Reading a minibinder interface one mutant at a time

The target was a nucleoside phosphorylase domain-containing protein from an Ignavibacteria bacterium, possibly a single domain of it: MAILISSAMTLSIAEYIKTANLITGRNQFLQKGRIQVIALGSAIGMNLSLSIGGVPLCDDLALPFIGTTGGMNVKDHVVVDQVIAGGTAEMYLRNTSAGALTTDYAVYFTPM

The starting design was a 70-residue minibinder: SNFVVEVDTEEDLEELKDLDNYKFKFMRKVRANGGKITQSLLDELWREVREAGFSPLMIEILKEMLEEIQ

Backbone model:
């Protein structure tokens, strides 16, 4: 059984802004399982951070972007794919650029 | 977006990922259209999804997503 626990399509993020936690509600508290994050920025400058139970899976990871990839493809834009022991999920996007950017992302979780 | 989807099988998860590709493509077109969802964009989305042969479960998921964004 798998869950799409968070997603956004063309999420707009202003210049130099770091989002609040993008995983909210009950889905923030994860058991042991596999987490997969797919993400694509509209241009260079979007970074992703993800931690589970205080353990970073990535920290300011530069995302792929449309200018080099043509558009979202879930199979080609997996930026995190990892088994976790569980804990509180914290995921952030940070726009490091001088202009507003958008991001497409999806977070899939499969309990084990 | 806080739309949460749950599926029972790995096969359904893979189909959901395929559906999500169409959803991302659709929303990029909506943004290019000033954020306005038109019947032409909806017709194009449904044509592509129908031609891809998605299961009834995926069709219901897409219907629910479209209701949430209108």
């Amino acid at each position: 059984m798998a869950i799409l626990i968070s997603s956004a399509m063309t999420l707009s993020i202003a210049e130099y802004i770091k989002t609040a936690n993008l995983i909210t509600g009950r889905n923030q508290f994860l058991q042991k399982g596999r987490i997969q994050v797919i993400a694509l920025g509209s241009a260079i400058g979007m970074n992703l951070s993800l931690s589970i139970g205080g353990v970073p899976l990535c920290d300011d990871l530069a995302l792929p972007f449309i200018g080099t990839t043509g558009g979202m493809n879930v199979k080609d834009h997996v930026v995190v794919d990892q088994v976790i022991a569980g804990g509180t999920a914290e995921m952030y996007l940070r726009n490091t650029s001088a202009g507003a950017l958008t991001t497409d992302y999806a977070v899939y979780f499969t309990p084990m | 977006s806080n739309f949460v989807v749950e599926v029972d099988t790995e096969e359904d998860l893979e189909e959901l990922k395929d559906l999500d590709n169409y959803k991302f493509k659709f929303m990029r077109k909506v943004r290019a259209n000033g954020g306005k969802i038109t019947q032409s964009l909806l017709d194009e989305l449904w044509r592509e999804v129908r031609e891809a042969g998605f299961s009834p479960l995926m069709i219901e998921i897409l219907k629910e997503m479209l209701e949430e964004i209108q």

The site lay across the target's strands and neighboring loops. The binder's first strand paired with the target's N-terminal strand, while its first helix ran from target Tyr108 past Val74 toward Asp104. The structures here were modeled rather than measured, so every effect on binding is a prediction. Each mutant was made from the running best and compared with it, and all swaps were in the binder.

The first mutant changed aspartate 8 to valine and phenylalanine 24 to methionine, and the binder's predicted hold on the target loosened greatly. Asp8, in a loop, had made a backbone hydrogen bond to target Met1. Phe24, on the helix, had rested against target Met9, Met72, Val74, Asp104 and Tyr105. A flexible methionine may have replaced that broad ring poorly, but the mutant could not be placed reliably, and either swap could have been responsible.

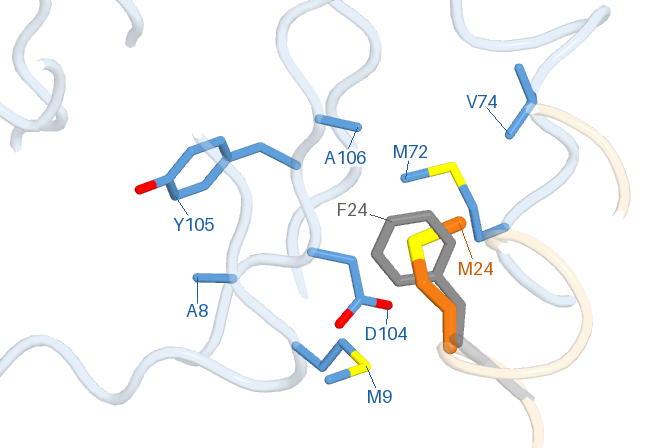
Phenylalanine 24 to methionine, laid onto the earlier pose near target Met9, Met72 and Tyr105, with the old side chain gray, the new one orange and target residues blue. Only one of the repeated predictions is pictured each time, with dashes for its possible hydrogen bonds; some don't hold up in repeat predictions, and the text doesn't count them.

The model suggested that valine 5 to leucine with lysine 23 to methionine left affinity higher than before. On the strand, Leu5 kept valine's backbone hydrogen bond and packing with target Leu4. On the helix, Lys23 had grazed target Leu4 and Met9, and Met23 only grazed Ala8. Binder Asp20 gained a hydrogen bond to target Ser7, and binder Phe24 traded target Met9 for Ala8 and Ala106. The swapped residues' own contacts hardly explained the gain. This mutant became the running best.

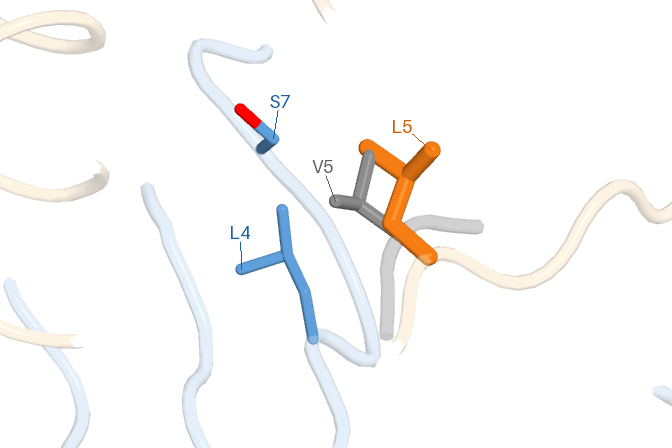
Valine 5 to leucine, with target Leu4 and Ser7.

With leucine 16 to valine, aspartate 20 to asparagine and asparagine 21 to glutamine, the binder was expected to bind far less tightly. Leu16 had touched target Leu4, Asp20 had hydrogen-bonded to target Ser7 and Tyr108, and Asn21 to the backbone of target Val74. Conservative swaps still alter reach and hydrogen bonding, but no dependable complex emerged to show which mattered.

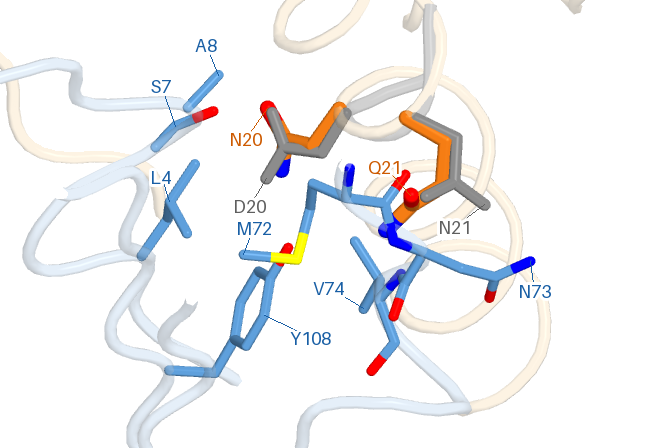
Aspartate 20 to asparagine and asparagine 21 to glutamine, laid onto the earlier pose near target Ser7, Val74 and Tyr108.

Carrying phenylalanine 24 to tyrosine, the binder was severely impaired in predicted binding. The ring had been enclosed by target Ala8, Met72, Val74, Asp104, Tyr105 and Ala106, and the mutant's position was uncertain. Tyrosine adds only a hydroxyl, so this spot probably lacked room or a hydrogen-bond partner for it.

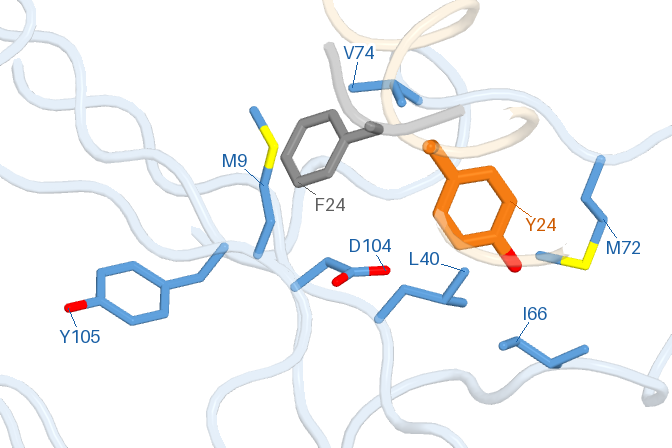
Phenylalanine 24 to tyrosine, with target Met72, Val74, Asp104 and Tyr105.

Modeled engagement of the target by the glutamate 14 to glutamine mutant waned sharply, and no trustworthy arrangement was found. Glu14, on the helix, had only brushed target Lys75. Losing a negative charge near a lysine might have mattered, but so faint a contact did not explain so large an effect.

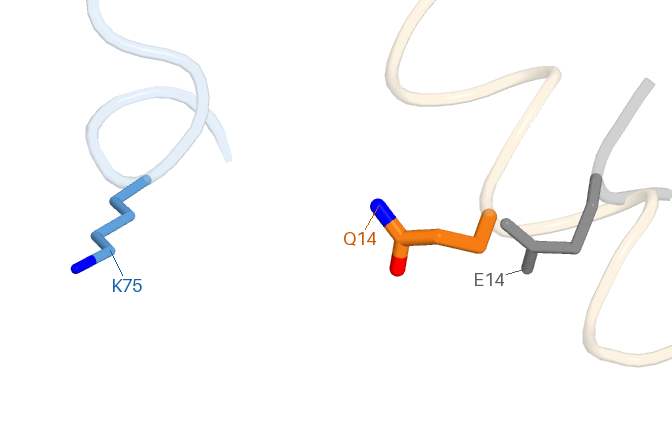
Glutamate 14 to glutamine, with target Lys75.

With aspartate 20 to proline and methionine 27 to isoleucine, the predicted hold weakened greatly. Met27 had scarcely reached target Ala8 and Thr10, whereas Asp20 had hydrogen-bonded to target Ser7 and Tyr108. Proline cannot make those bonds and tends to disrupt helices, making it the likelier cause, though the mutant gave no reliable structure to check.

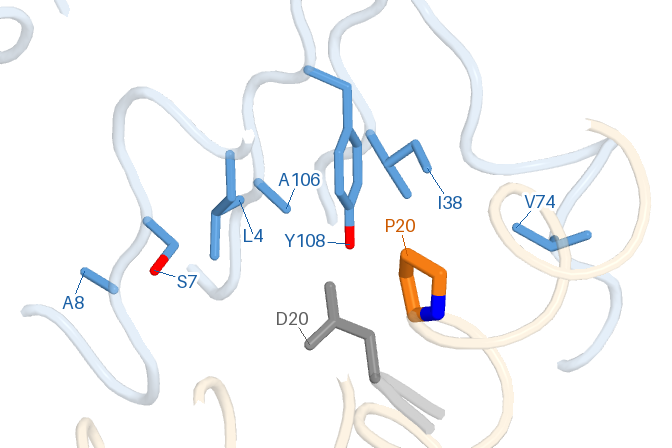
Aspartate 20 to proline, with target Ser7 and Tyr108.

The model suggested that asparagine 21 to isoleucine left affinity much higher than before. Asn21 had touched target Val74 and hydrogen-bonded to its backbone. Ile21 gave up that bond and nestled against target Ile38, Met72, Val74 and His77. The binder shifted, bringing its Met23 and Phe24 onto target Met9, while its Asp18 lost a salt bridge to target Lys75. Covering this largely hydrophobic patch was apparently worth more than the polar contacts surrendered. The swap was carried forward.

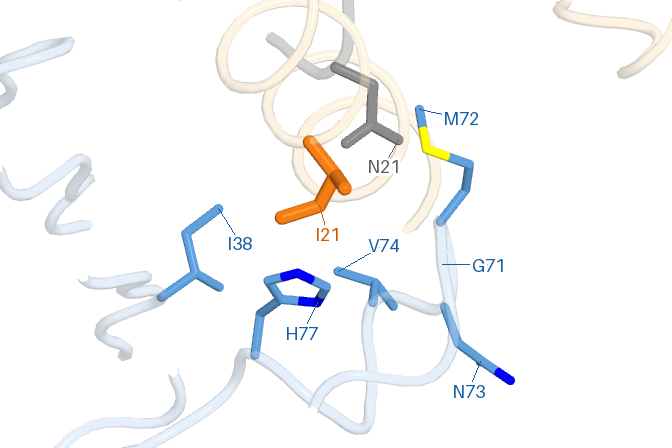
Asparagine 21 to isoleucine, with target Ile38, Met72, Val74 and His77.

With lysine 17 to methionine, aspartate 18 to glutamate and aspartate 20 to histidine, the binder was expected to bind more tightly. Lys17 had hydrogen-bonded to target Gln36 and touched Tyr108, while Met17 lay against both of these plus Ile38 and Val74. Glu18 touched target Val74, as Asp18 had. His20 kept the hydrogen bond to target Tyr108 and added packing with it, Leu4 and Ala106. Binder Ile21 lost target Ile38. Broader coverage of nonpolar surface plausibly helped, though no swap could be credited alone. All three joined the running best.

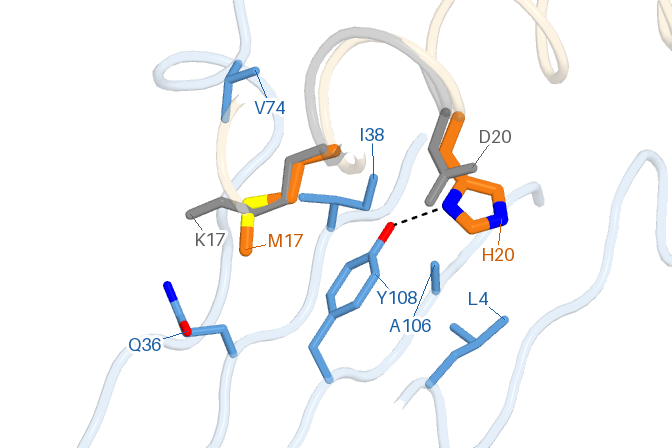
Lysine 17 to methionine and aspartate 20 to histidine, with target Leu4, Gln36, Ile38 and Tyr108.

Carrying histidine 20 to tyrosine and methionine 27 to tryptophan, the binder was impaired in predicted binding. Tyr20 retained target Ala106 and the hydrogen bond to Tyr108 but lost Leu4, and Trp27 merely kept target Met9. Binder Leu5 and Glu6 lost their packing with target Leu4 and Ile3. The larger rings may have displaced the strand without reaching new partners themselves.

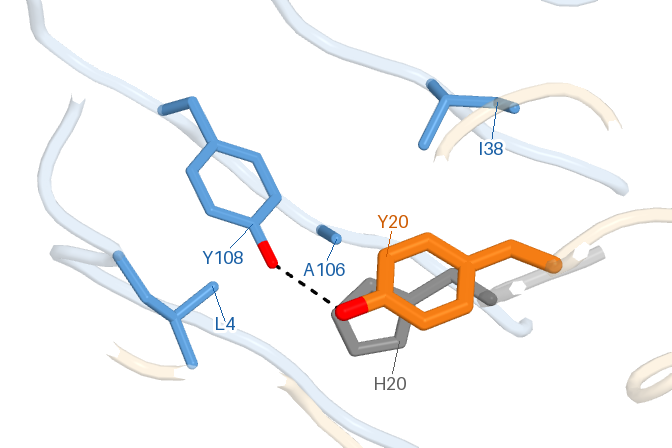
Histidine 20 to tyrosine, with target Leu4, Ala106 and Tyr108.

Modeled engagement by the mutant with leucine 13 to glutamine, leucine 16 to asparagine and arginine 31 to methionine fell steeply. Gln13 kept target Ala2 and Tyr108 and added a hydrogen bond to Gln36, but Asn16 nearly lost Tyr108, and Met31 kept target Thr10 without Thr102. Binder Leu5 no longer paired with target Leu4. The two helical leucines had both leaned on the target's Tyr108 ring, and polar amides probably suited that surface less well.

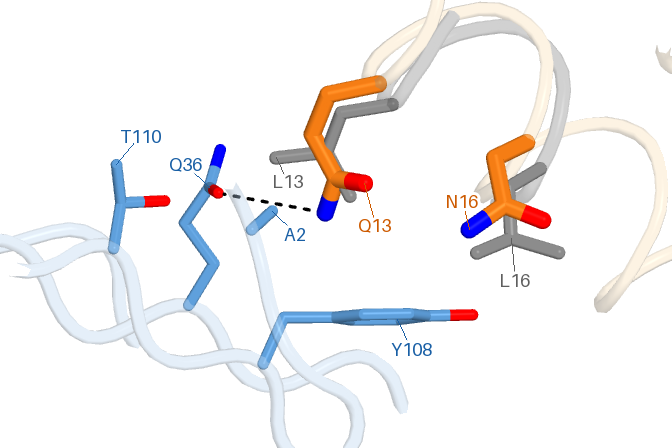
Leucine 13 to glutamine and leucine 16 to asparagine, with target Ala2, Gln36 and Tyr108.

With glutamate 10 to histidine and phenylalanine 24 to serine, the computed hold slackened greatly. Glu10's salt bridge to target Arg34 became a hydrogen bond from His10. Phe24 had by now been touching target Met9, Ile38, Asp104 and Tyr105, of which Ser24 reached only Asp104. Both the lost charge and the space vacated by the ring could have contributed.

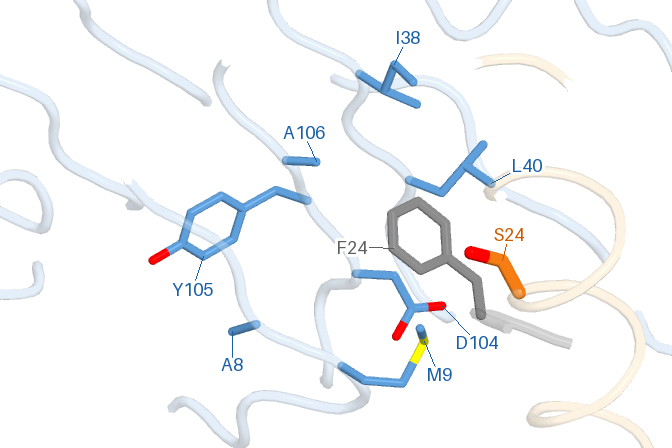
Phenylalanine 24 to serine, with target Met9, Ile38, Asp104 and Tyr105.

The model suggested that glutamate 6 to aspartate, glutamate 18 to alanine and phenylalanine 24 to glutamine left affinity far lower, with the binder's placement unresolved. Glu6 had lain against target Met1 and Ile3, and Glu18 against target Val74. Shorter side chains may have fallen short of those partners, while glutamine put a polar group where the ring had been.

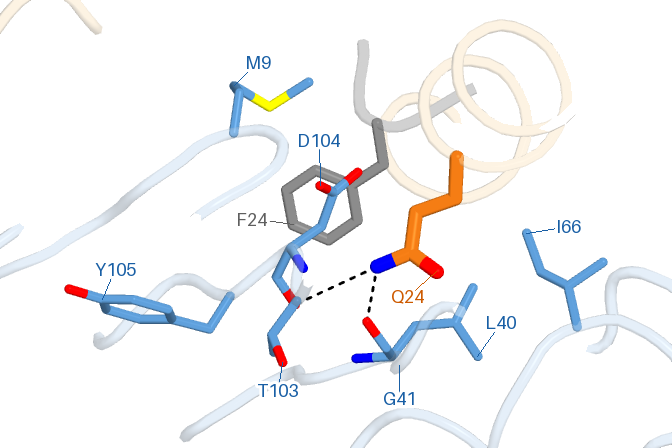
Phenylalanine 24 to glutamine, with target Met9, Asp104 and Tyr105.

With leucine 16 to isoleucine and phenylalanine 24 to leucine, the binder was expected to bind much less tightly, and no convincing complex formed. Leu16 had touched target Tyr108, and Phe24 had spanned target Met9 to Tyr105. Both swaps stayed hydrophobic, so shape probably mattered, whether the branching at 16 or the flat ring at 24.

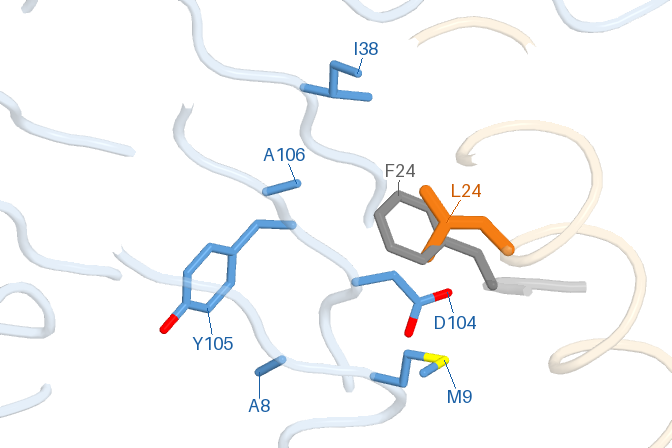
Phenylalanine 24 to leucine, with target Met9, Ile38 and Tyr105.

Carrying glutamate 6 to aspartate and leucine 13 to tyrosine, the binder was badly impaired in predicted binding. Asp6 lost target Met1 and Ile3. Tyr13 kept target Ala2 and traded Tyr108 for Gln36 and a hydrogen bond to Thr110. Binder Leu5 and Val7 lost their backbone bonds, and binder Phe3 paired with target Leu4 instead, suggesting that the strand had slipped out of register.

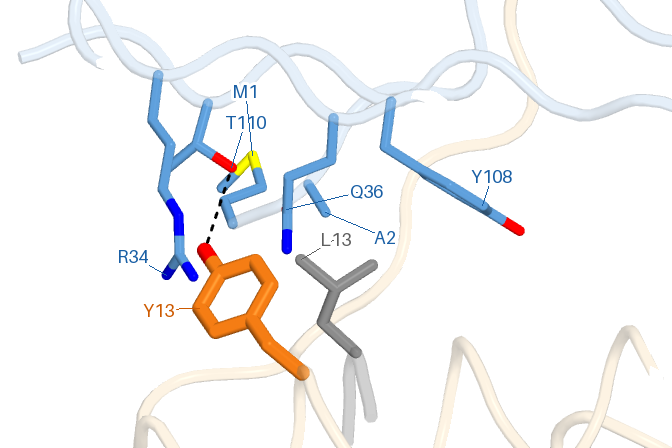
Leucine 13 to tyrosine, with target Ala2, Gln36, Tyr108 and Thr110.

Modeled engagement by the isoleucine 21 to phenylalanine mutant waned. Phe21 kept target Met72, Val74 and His77 and added Gly71, but binder Met17 lost target Val74. The patch seemed to favor a compact hydrophobic side chain, with the bulkier ring perhaps pushing the neighboring helical turn away.

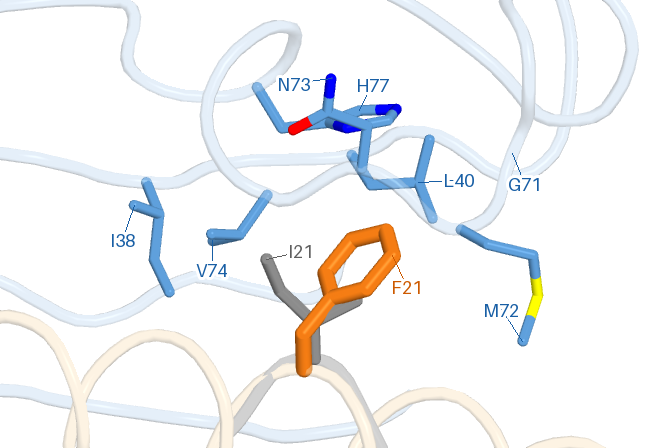
Isoleucine 21 to phenylalanine, with target Gly71, Met72, Val74 and His77.

With leucine 16 to lysine, methionine 23 to glutamine and arginine 28 to tyrosine, the predicted hold loosened greatly. Lys16 still touched target Tyr108, but Gln23 almost lost target Met9. Tyr28 kept target Ile66, reached Leu40 and Ser42, and replaced arginine's salt bridge to Asp104 with a hydrogen bond. Binder Leu5 lost its backbone bond to target Leu4. The new contacts apparently could not offset the lost charge pairing, nonpolar packing and strand pairing.

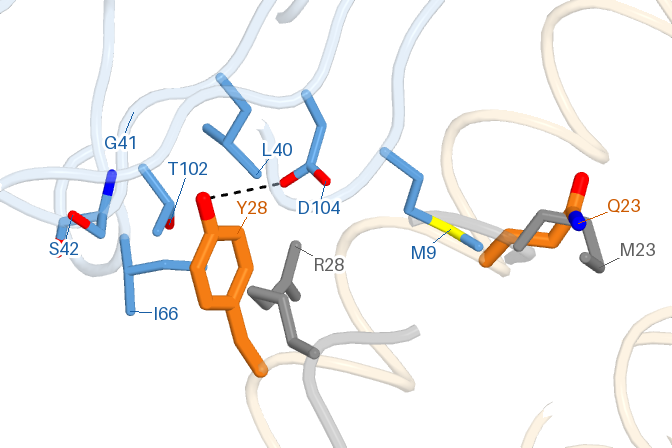
Arginine 28 to tyrosine and methionine 23 to glutamine, with target Met9, Ser42, Ile66 and Asp104.

The model suggested that aspartate 8 to leucine, glutamate 10 to aspartate and arginine 31 to alanine left affinity much lower. None of the new residues held a lasting contact. Asp8 had only skimmed target Met1, but Glu10 had formed the salt bridge to target Arg34, and Arg31 had covered target Thr10 and Thr102. The strand's backbone bonds also disappeared. Shortening side chains at both ends of the helix may have loosened the whole binder.

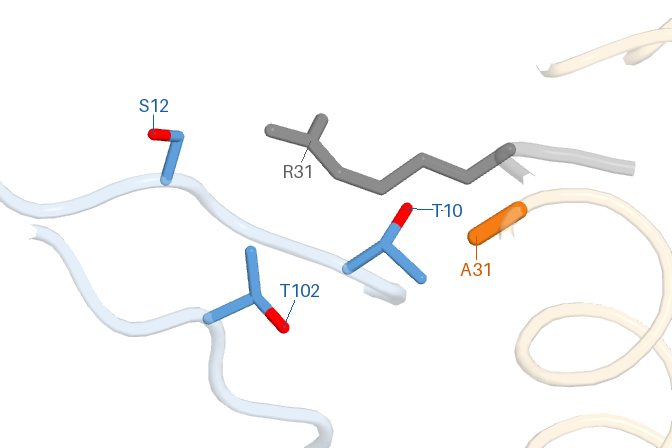
Arginine 31 to alanine, with target Thr10 and Thr102.

With leucine 5 to valine, glutamate 18 to aspartate and isoleucine 21 to aspartate, the binder was expected to bind far less tightly. Val5 kept its contacts with target Leu4, and Asp18 exchanged target Val74 for a salt bridge to Lys75. Asp21 kept target Val74 but lost Met72 and His77. The first two swaps restored earlier residues, so the likeliest cause was a charge on the hydrophobic patch.

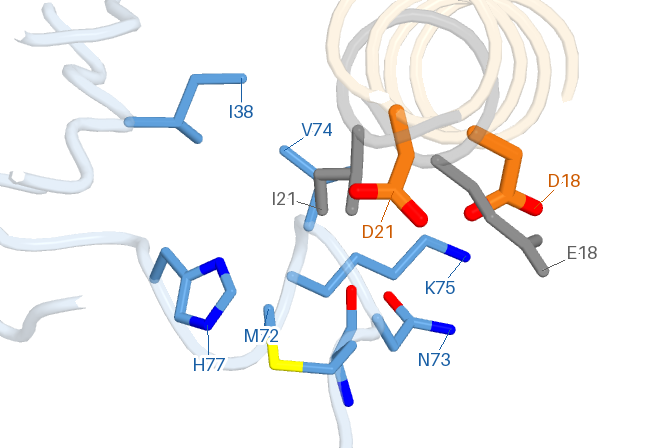
Isoleucine 21 to aspartate and glutamate 18 to aspartate, with target Met72, Val74, Lys75 and His77.

Carrying leucine 5 to isoleucine and phenylalanine 24 to proline, the binder was heavily impaired in predicted binding and could not be positioned with any certainty. Isoleucine should still have allowed strand pairing with target Leu4. Proline more likely did the damage, removing the ring from target Met9, Ile38 and Tyr105 while straining the helix.

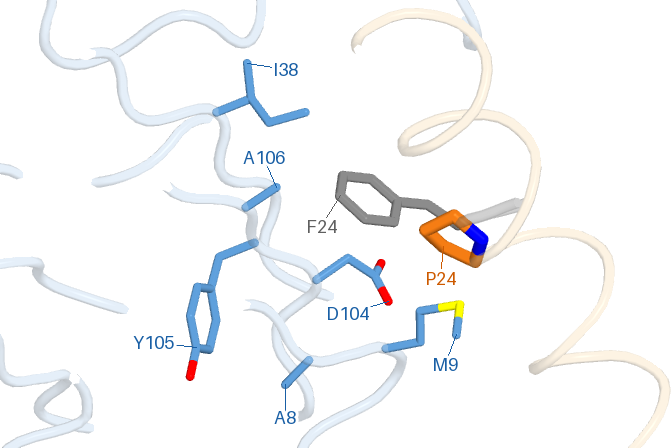
Phenylalanine 24 to proline, with target Met9, Ile38 and Tyr105.

The overall best was the eighth mutant, carrying Leu5, Met17, Glu18, His20, Ile21 and Met23. Its interface was modeled with confidence, and it was predicted to bind far better than the start: SNFVLEVDTEEDLEELMELHIYMFKFMRKVRANGGKITQSLLDELWREVREAGFSPLMIEILKEMLEEIQ

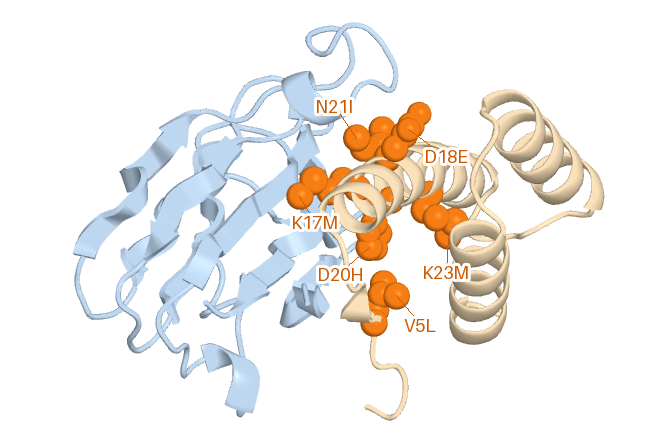
The whole final complex, with the target pale blue, the binder pale orange and side chains that differ from the start as orange spheres.

The predictions favored a binder that paired its residues 5 and 7 with target Leu4 and Ala2 and laid a largely hydrophobic helical face beside that strand. The clearest preferences were a compact nonpolar isoleucine at 21, against target Met72, Val74 and His77, and phenylalanine at 24, against target Met9, Ile38 and Tyr105. Every mutant replacing that phenylalanine was predicted to bind much worse, although only tyrosine was tried alone.

With less certainty, because the swaps came in groups, the predictions favored leucines at 13 and 16, methionine at 17 and histidine at 20 around target Tyr108. They also favored long charged side chains at the edges, with binder Glu10 facing target Arg34, Arg28 facing Asp104 and Arg31 covering Thr10 and Thr102. They argued against neutralizing binder Glu14, putting proline in the helix, placing charge or extra bulk at 21, and gaining local contacts at the expense of strand pairing.